# Tuning a minibinder against a viral sulfhydryl oxidase

The target is a Klosneuvirinae sulfhydryl oxidase, or possibly one domain of it: MRPEVWGPHAWIFLHSITMNYPDKPSNQDKKEMKDFFSSLKYVLPCDKCSKNLQKHMIKYPLTDNVLSSRDSLIRWLIDIHNEVNRDNNKPIYSYSTAKNKLENLYK

The starting binder has 64 residues: MEESRKLLSKMKRVVKKLIRSSKNKELIEDAIEFFEYILEYNFDEEIKELIASILKAIKAAAKK

Folding the sequences together gives this model.
């Protein structure tokens, strides 16, 4: 399966997960979200994509600070998405531009 | 395999919460499309069953 077929659906889904994260997450919310993103390596339908995601998560680790708010989690995934797009010679977007696009889609 | 099973059941919970809180039909359709592509990938049968369970939960949550 080619990434250009499933990729757009996956990114909308993943960004929607971060958009739905609580503004003031509990410890349970943080653990649940960390476990969620840790599971992605088992479900991406592309071994190369899974390995690249893990590389980018090393560069942009999912830390307690990142998990401390919805805004920081959204920013984190946008940074990951931009790294993936850079690897594929696709456009990258600033945080504000990317978040505005997501807000239009999420609602 | 036990670690992957635990992580996938946690994924299912997160996805159910998202779908239940969303009124965005397009988001729900994108989630379904993504998991249908995952299910077509050549994973072992245990992972496929877990992914199919997640997809079933998405479709059930979307009806509510």
């Amino acid at each position: 399966m080619r990434p250009e077929v499933w990729g757009p659906h996956a990114w909308i889904f993943l960004h929607s997960i971060t958009m739905n994260y609580p503004d003031k997450p509990s410890n349970q919310d943080k653990k649940e979200m960390k476990d969620f993103f840790s599971s992605l390596k088992y479900v991406l339908p592309c071994d190369k994509c899974s390995k690249n995601l893990q590389k980018h998560m090393i560069k942009y680790p999912l830390t307690d600070n990142v998990l401390s708010s919805r805004d920081s989690l959204i920013r984190w995934l946008i940074d990951i998405h931009n790294e993936v797009n850079r690897d594929n010679n696709k456009p990258i977007y600033s945080y504000s531009t990317a978040k505005n696009k997501l807000e239009n889609l999420y609602k | 395999m036990e670690e992957s099973r635990k992580l996938l059941s946690k994924m299912k919970r997160v996805v159910k919460k998202l779908i239940r809180s969303s009124k965005n039909k397009e988001l729900i359709e994108d989630a379904i499309e993504f998991f249908e592509y995952i299910l077509e990938y050549n994973f072992d049968e245990e992972i496929k069953e877990l992914i199919a369970s997640i997809l079933k939960a998405i479709k059930a949550a979307a009806k509510k």

The site is mostly helical. Target F13, F36 and V43 form a hydrophobic patch, bordered by H9, S16, N20 and the acidic E32 and D35. The binder covers it mainly with its first two helices.

Every structure and every verdict on binding here comes from computation, not measurement. Each design mutates the template, meaning the best binder so far.

## 1. L7F and F35W

Problem: Should we expect L7F with F35W to improve the binder?

Solution: No, expect a decline. In the template, binder L7 lies against target D35, S38, S39 and Y42, and binder F35 against target F13. The variant cannot be placed reliably, so crowding by the larger rings is only a guess.

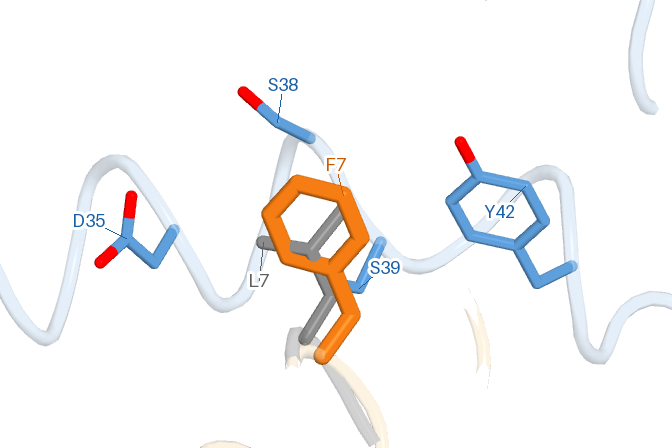
L7F beside target D35, S38, S39 and Y42, with the old side chain gray, the new one orange and target residues blue. Each close-up shows one of several predicted models, with close polar atoms joined by dashes; a bond that most other predictions lack is treated as absent in the text.

## 2. D30T, A31I and I38M

Problem: Is the D30T/A31I/I38M variant predicted to bind better or worse?

Solution: Far better, and it becomes the template. On helix 2, T30 stays against target H9 and I12 but gives up the hydrogen bond to H9, which binder E33 now makes. I31 offers target F13 more hydrocarbon than alanine did, while M38 keeps target V43 and leaves P45. Fuller hydrophobic packing plausibly helps, though no mutation is isolated.

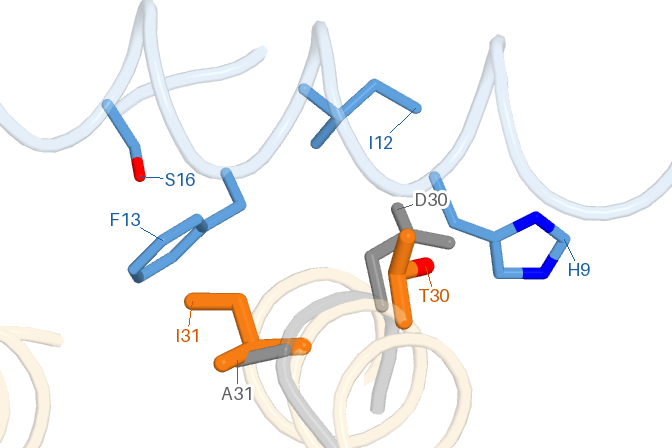
D30T and A31I with target H9, I12, F13 and S16.

## 3. M11V and L18H

Problem: Does M11V with L18H hurt predicted binding?

Solution: Yes, it does. On helix 1, the shorter V11 keeps target F36 but loses S39. H18 adds hydrogen bonds to target S16 and N20, which may not repay the loss of hydrophobic bulk.

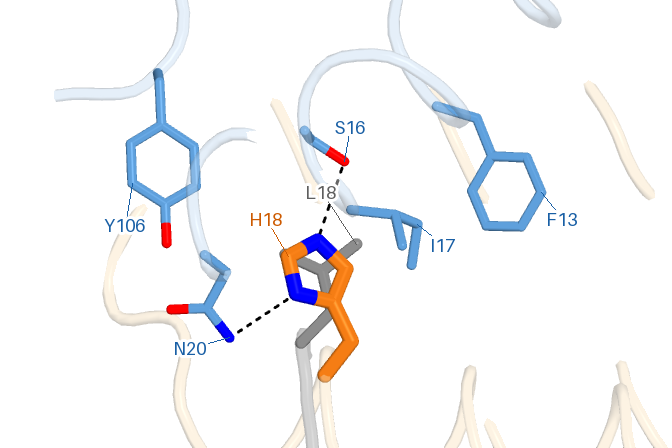
L18H among target F13, S16, I17, N20 and Y106.

## 4. F35Y and I51L

Problem: Which way should F35Y with I51L shift affinity?

Solution: Neither way; predicted affinity holds and the template stays. Y35 still meets target F13, and L51 on helix 3 still meets target V43, as suits two conservative swaps.

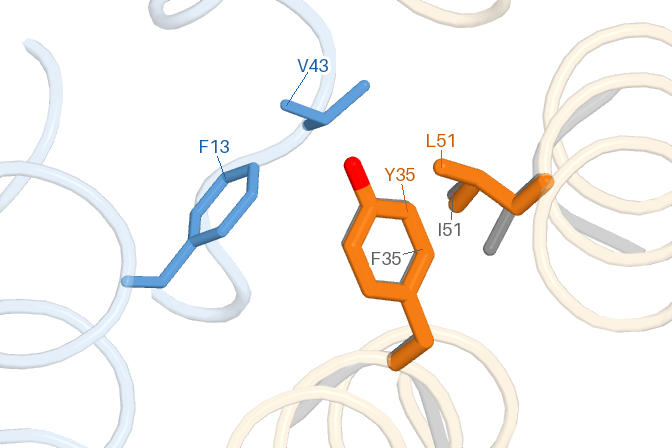
F35Y and I51L with target F13 and V43.

## 5. K10H, E33D and I47A

Problem: If we introduce K10H, E33D and I47A, should the binder improve?

Solution: No, a decline is predicted. H10 trades the salt bridge with target D35 for a hydrogen bond to the target E32 backbone. The shorter D33 loses its hydrogen bond to target H9, and A47 drops a marginal contact with target Y42. Binder S4 and L7 lose packing too, so the cost may be shared.

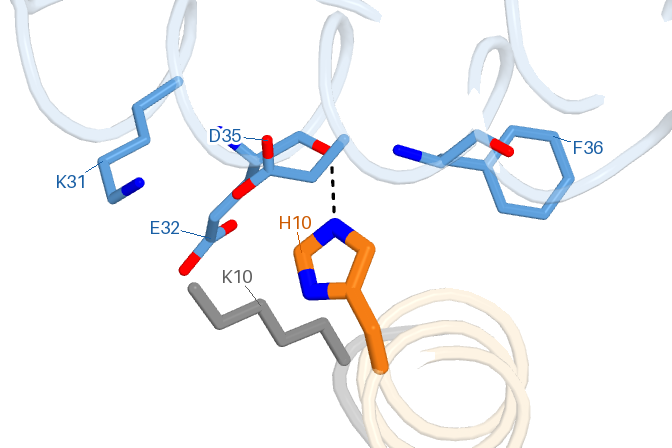
K10H near target K31, E32, D35 and F36.

## 6. L18Q and E33S

Problem: Would we expect the L18Q/E33S variant to bind better or worse?

Solution: About the same, so the template stands. Q18 keeps leucine's neighbours and hydrogen-bonds to target N20 and the S16 backbone. S33 touches target H9 without a hydrogen bond. Either both positions are tolerant or the effects cancel.

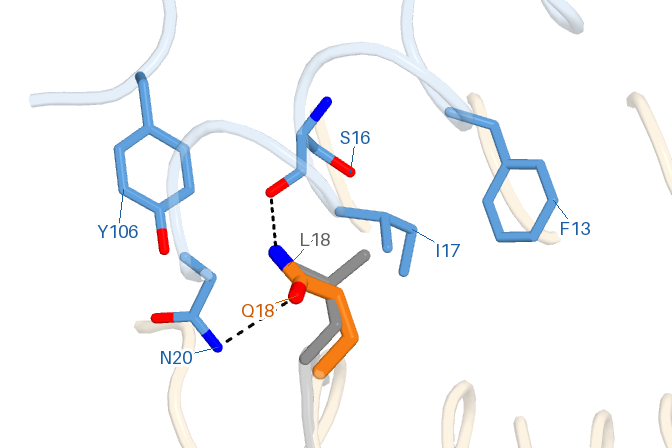
L18Q among target F13, S16, I17, N20 and Y106.

## 7. V15F and S21H

Problem: Are V15F and S21H predicted to hurt binding?

Solution: Yes, severely. Binder V15 sits against target F13, and S21 hydrogen-bonds to target N20. The variant has no trustworthy pose, though a phenyl ring may well overfill valine's space.

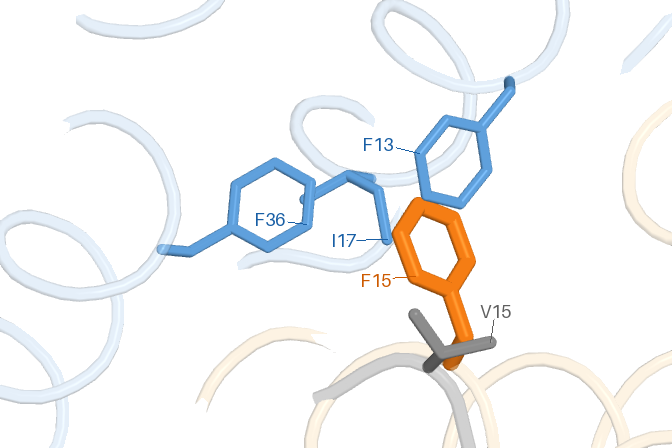
V15F overlaid on the template's pose, with target F13, I17 and F36.

## 8. M11Q and T30R

Problem: In which direction do M11Q and T30R move predicted affinity?

Solution: Downward. Q11 gains a hydrogen bond to target S39 but puts a polar amide against F36. R30 brings a charge beside target H9 and I12. Either could be a poor match for its hydrophobic neighbour.

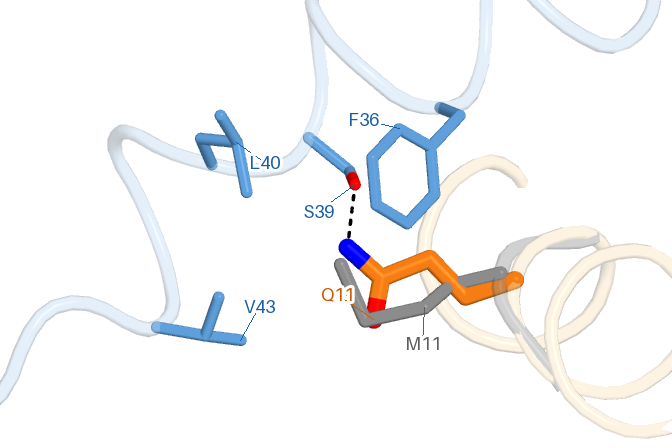
M11Q beside target F36, S39, L40 and V43.

## 9. I31W and F43W

Problem: Should we expect an improvement from I31W with F43W?

Solution: No, expect a decline. W31 adds a hydrogen bond to target S16, and W43 in the binder's loop extends to target P45. Meanwhile binder S4 loses target Y42, and L7 loses target D35 and S38, suggesting that the bulk shifts helix 1.

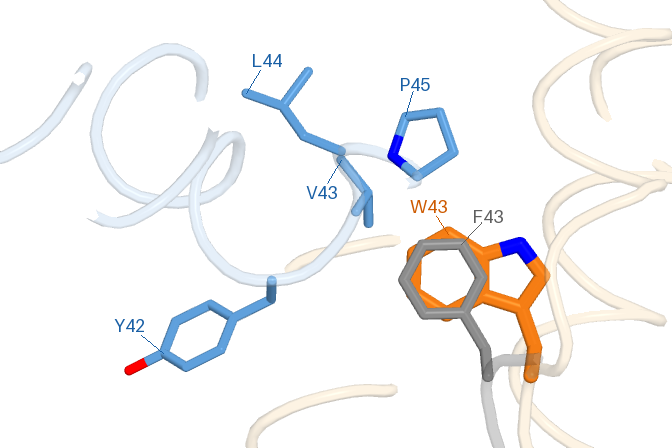
F43W beside target Y42, V43, L44 and P45.

## 10. L8M and Y41L

Problem: Is the L8M/Y41L variant modelled as a better or worse binder?

Solution: Far worse. M8 preserves the contact with target V43. L41 keeps target P45 but exchanges C46 for M1, and nearby binder F43 loses target V43. The missing tyrosine ring is the likelier cause, though it is not tested alone.

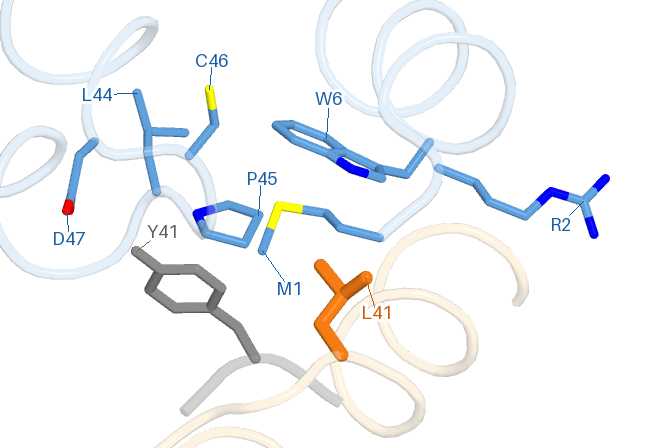
Y41L near target M1, W6, P45, C46 and D47.

## 11. K23R and I51Q

Problem: Do K23R and I51Q weaken predicted binding?

Solution: Yes. R23 loses a fleeting contact with target K107, and polar Q51 only grazes target V43. Since both isoleucine and leucine pack there, position 51 seems to prefer a hydrophobic side chain.

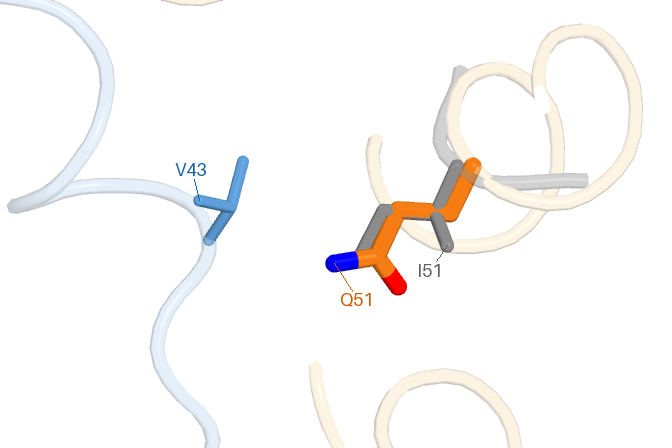
I51Q beside target V43.

## 12. E3Q, M11F and I31V

Problem: Which way should E3Q, M11F and I31V push affinity?

Solution: No real shift is predicted, and the template stays. Q3 drifts from target Y42, and V31 retains target F13. F11 spreads across target F13, F36, L40 and V43, but binder L8 and I51 lose V43, perhaps offsetting the gain.

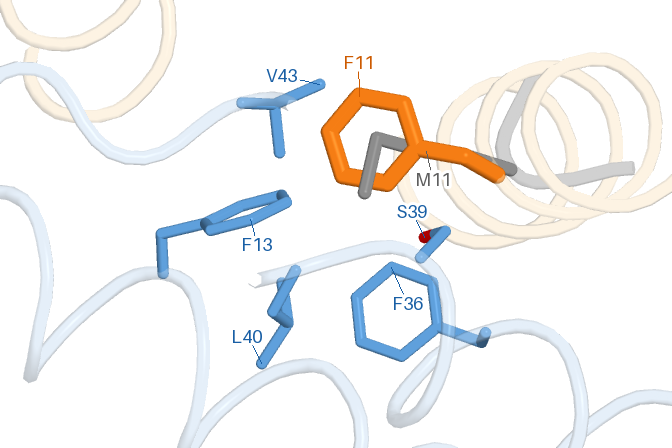
M11F among target F13, F36, S39, L40 and V43.

## 13. K6R and L27I

Problem: If we introduce K6R and L27I, should the binder improve?

Solution: Yes, improvement is expected, and this becomes the template. R6 brushes the acidic target D35, position 27 moves from target S16 to Y106, and binder E3 gains a hydrogen bond to target Y42. L27 also reaches Y106 in several lower-ranked designs, so that contact alone is an unlikely explanation.

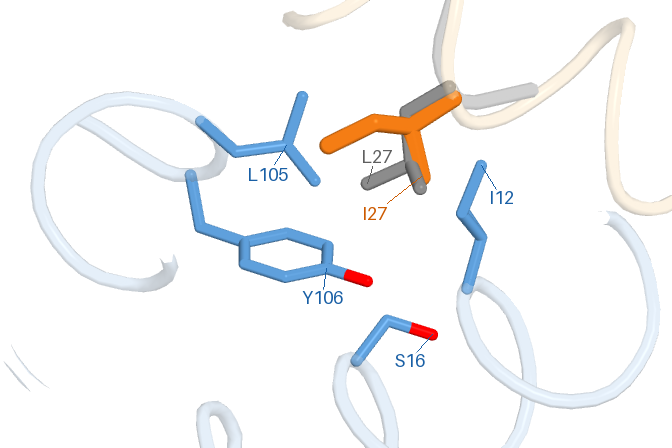
L27I near target I12, S16, L105 and Y106.

## 14. E3D and R6F

Problem: Would we expect the E3D/R6F variant to bind better or worse?

Solution: Neither, so we keep the template. The shorter D3 loses the hydrogen bond to target Y42, and F6 skims target D35 as arginine did. These rim positions appear forgiving.

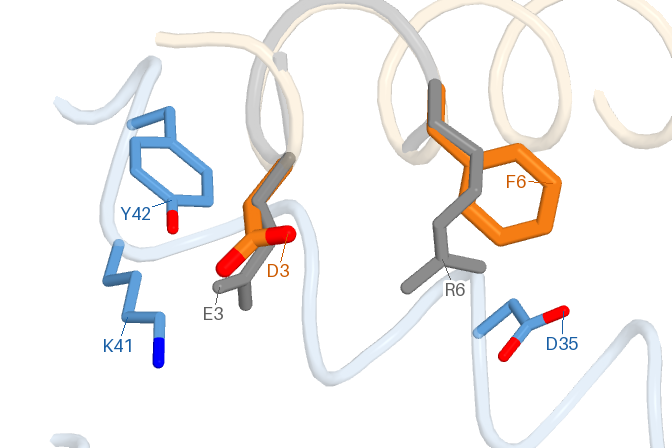
E3D and R6F with target D35, K41 and Y42.

## 15. S21G, I28L and K64Q

Problem: Do S21G, I28L and K64Q harm predicted binding?

Solution: Yes. G21 has no hydroxyl to bond with target N20, and binder E3 loses its bond to target Y42. Positions 28 and 64 make no lasting target contact before or after, so their part is unclear.

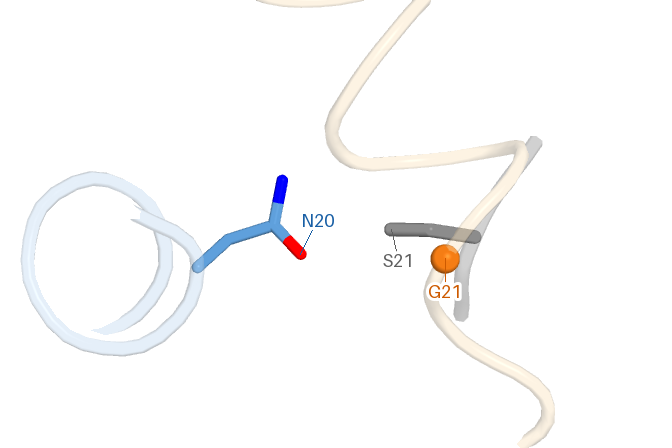
S21G beside target N20.

## 16. E2S and S21G

Problem: In which direction do E2S and S21G move predicted affinity?

Solution: Upward, giving a new template. Position 2 stays off the target, G21 again gives up target N20, and binder V14 regains target E32. The contacts hardly explain the gain, but the N20 bond looks dispensable, casting suspicion on design 15's other mutations.

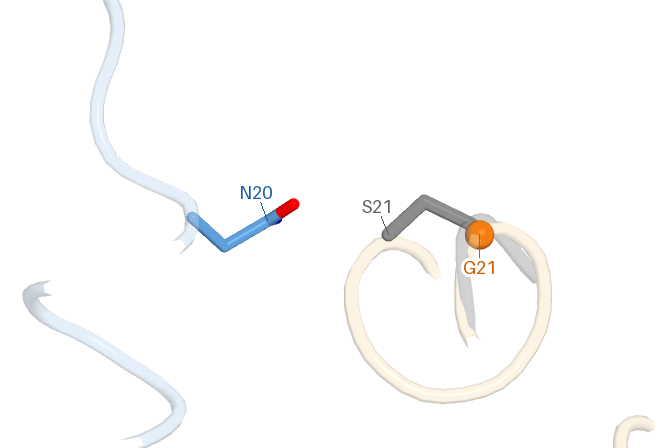
S21G next to target N20.

## 17. S9K and K64Q

Problem: Should we expect S9K with K64Q to improve the binder?

Solution: Yes, improvement is expected, and both are kept. Neither position holds a target contact before or after, so the interface offers no explanation. Lysine may favor helix 1 more than serine does.

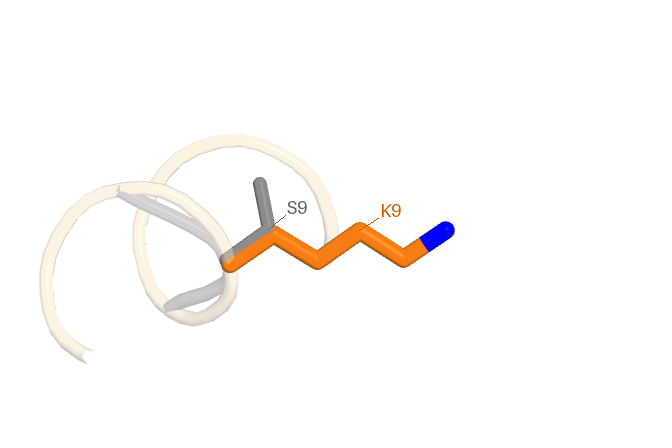
S9K, with no target residue close enough to draw.

## What this target wants

Design 17 is the best overall, predicted to bind far better than the start, with a confidently modelled interface. It carries E2S, K6R, S9K, S21G, L27I, D30T, A31I, I38M and K64Q.

Final sequence: MSESRRLLKKMKRVVKKLIRGSKNKEIIETIIEFFEYMLEYNFDEEIKELIASILKAIKAAAKQ

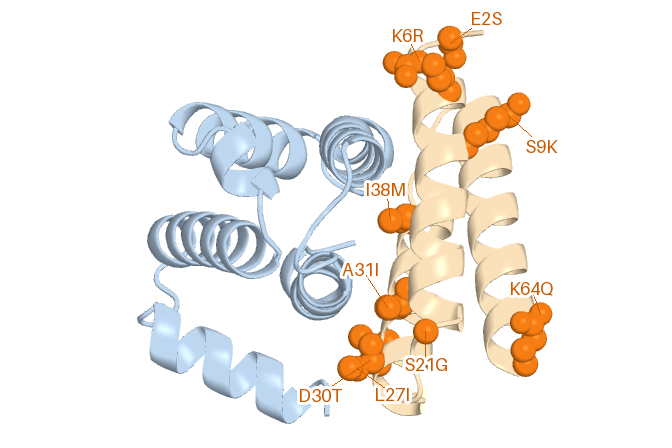
The final complex, with the target pale blue, the binder pale orange and side chains changed from the start as orange spheres.

The predictions favor a snug hydrophobic face. Binder V15, I31, F34 and F35 surround target F13; M11 and V14 cover target F36; and L8, M38, F43 and I51 meet target V43. Aromatic binder Y37 rests on target W6 and H9, and Y41 on target P45 and C46.

At the edges, the favored designs pair binder K10 with target D35 and K17 with target E32, and place a small, uncharged T30 by target H9 and I12. Binder positions 3, 6, 18 and 33 accept some variety.

Although mutations are always tested in groups, the predictions advise against large rings at binder positions 7, 15 and 31, polar side chains at 11 and 51, and losing the ring at 41. Extra hydrogen bonds alone do not ensure better predicted binding.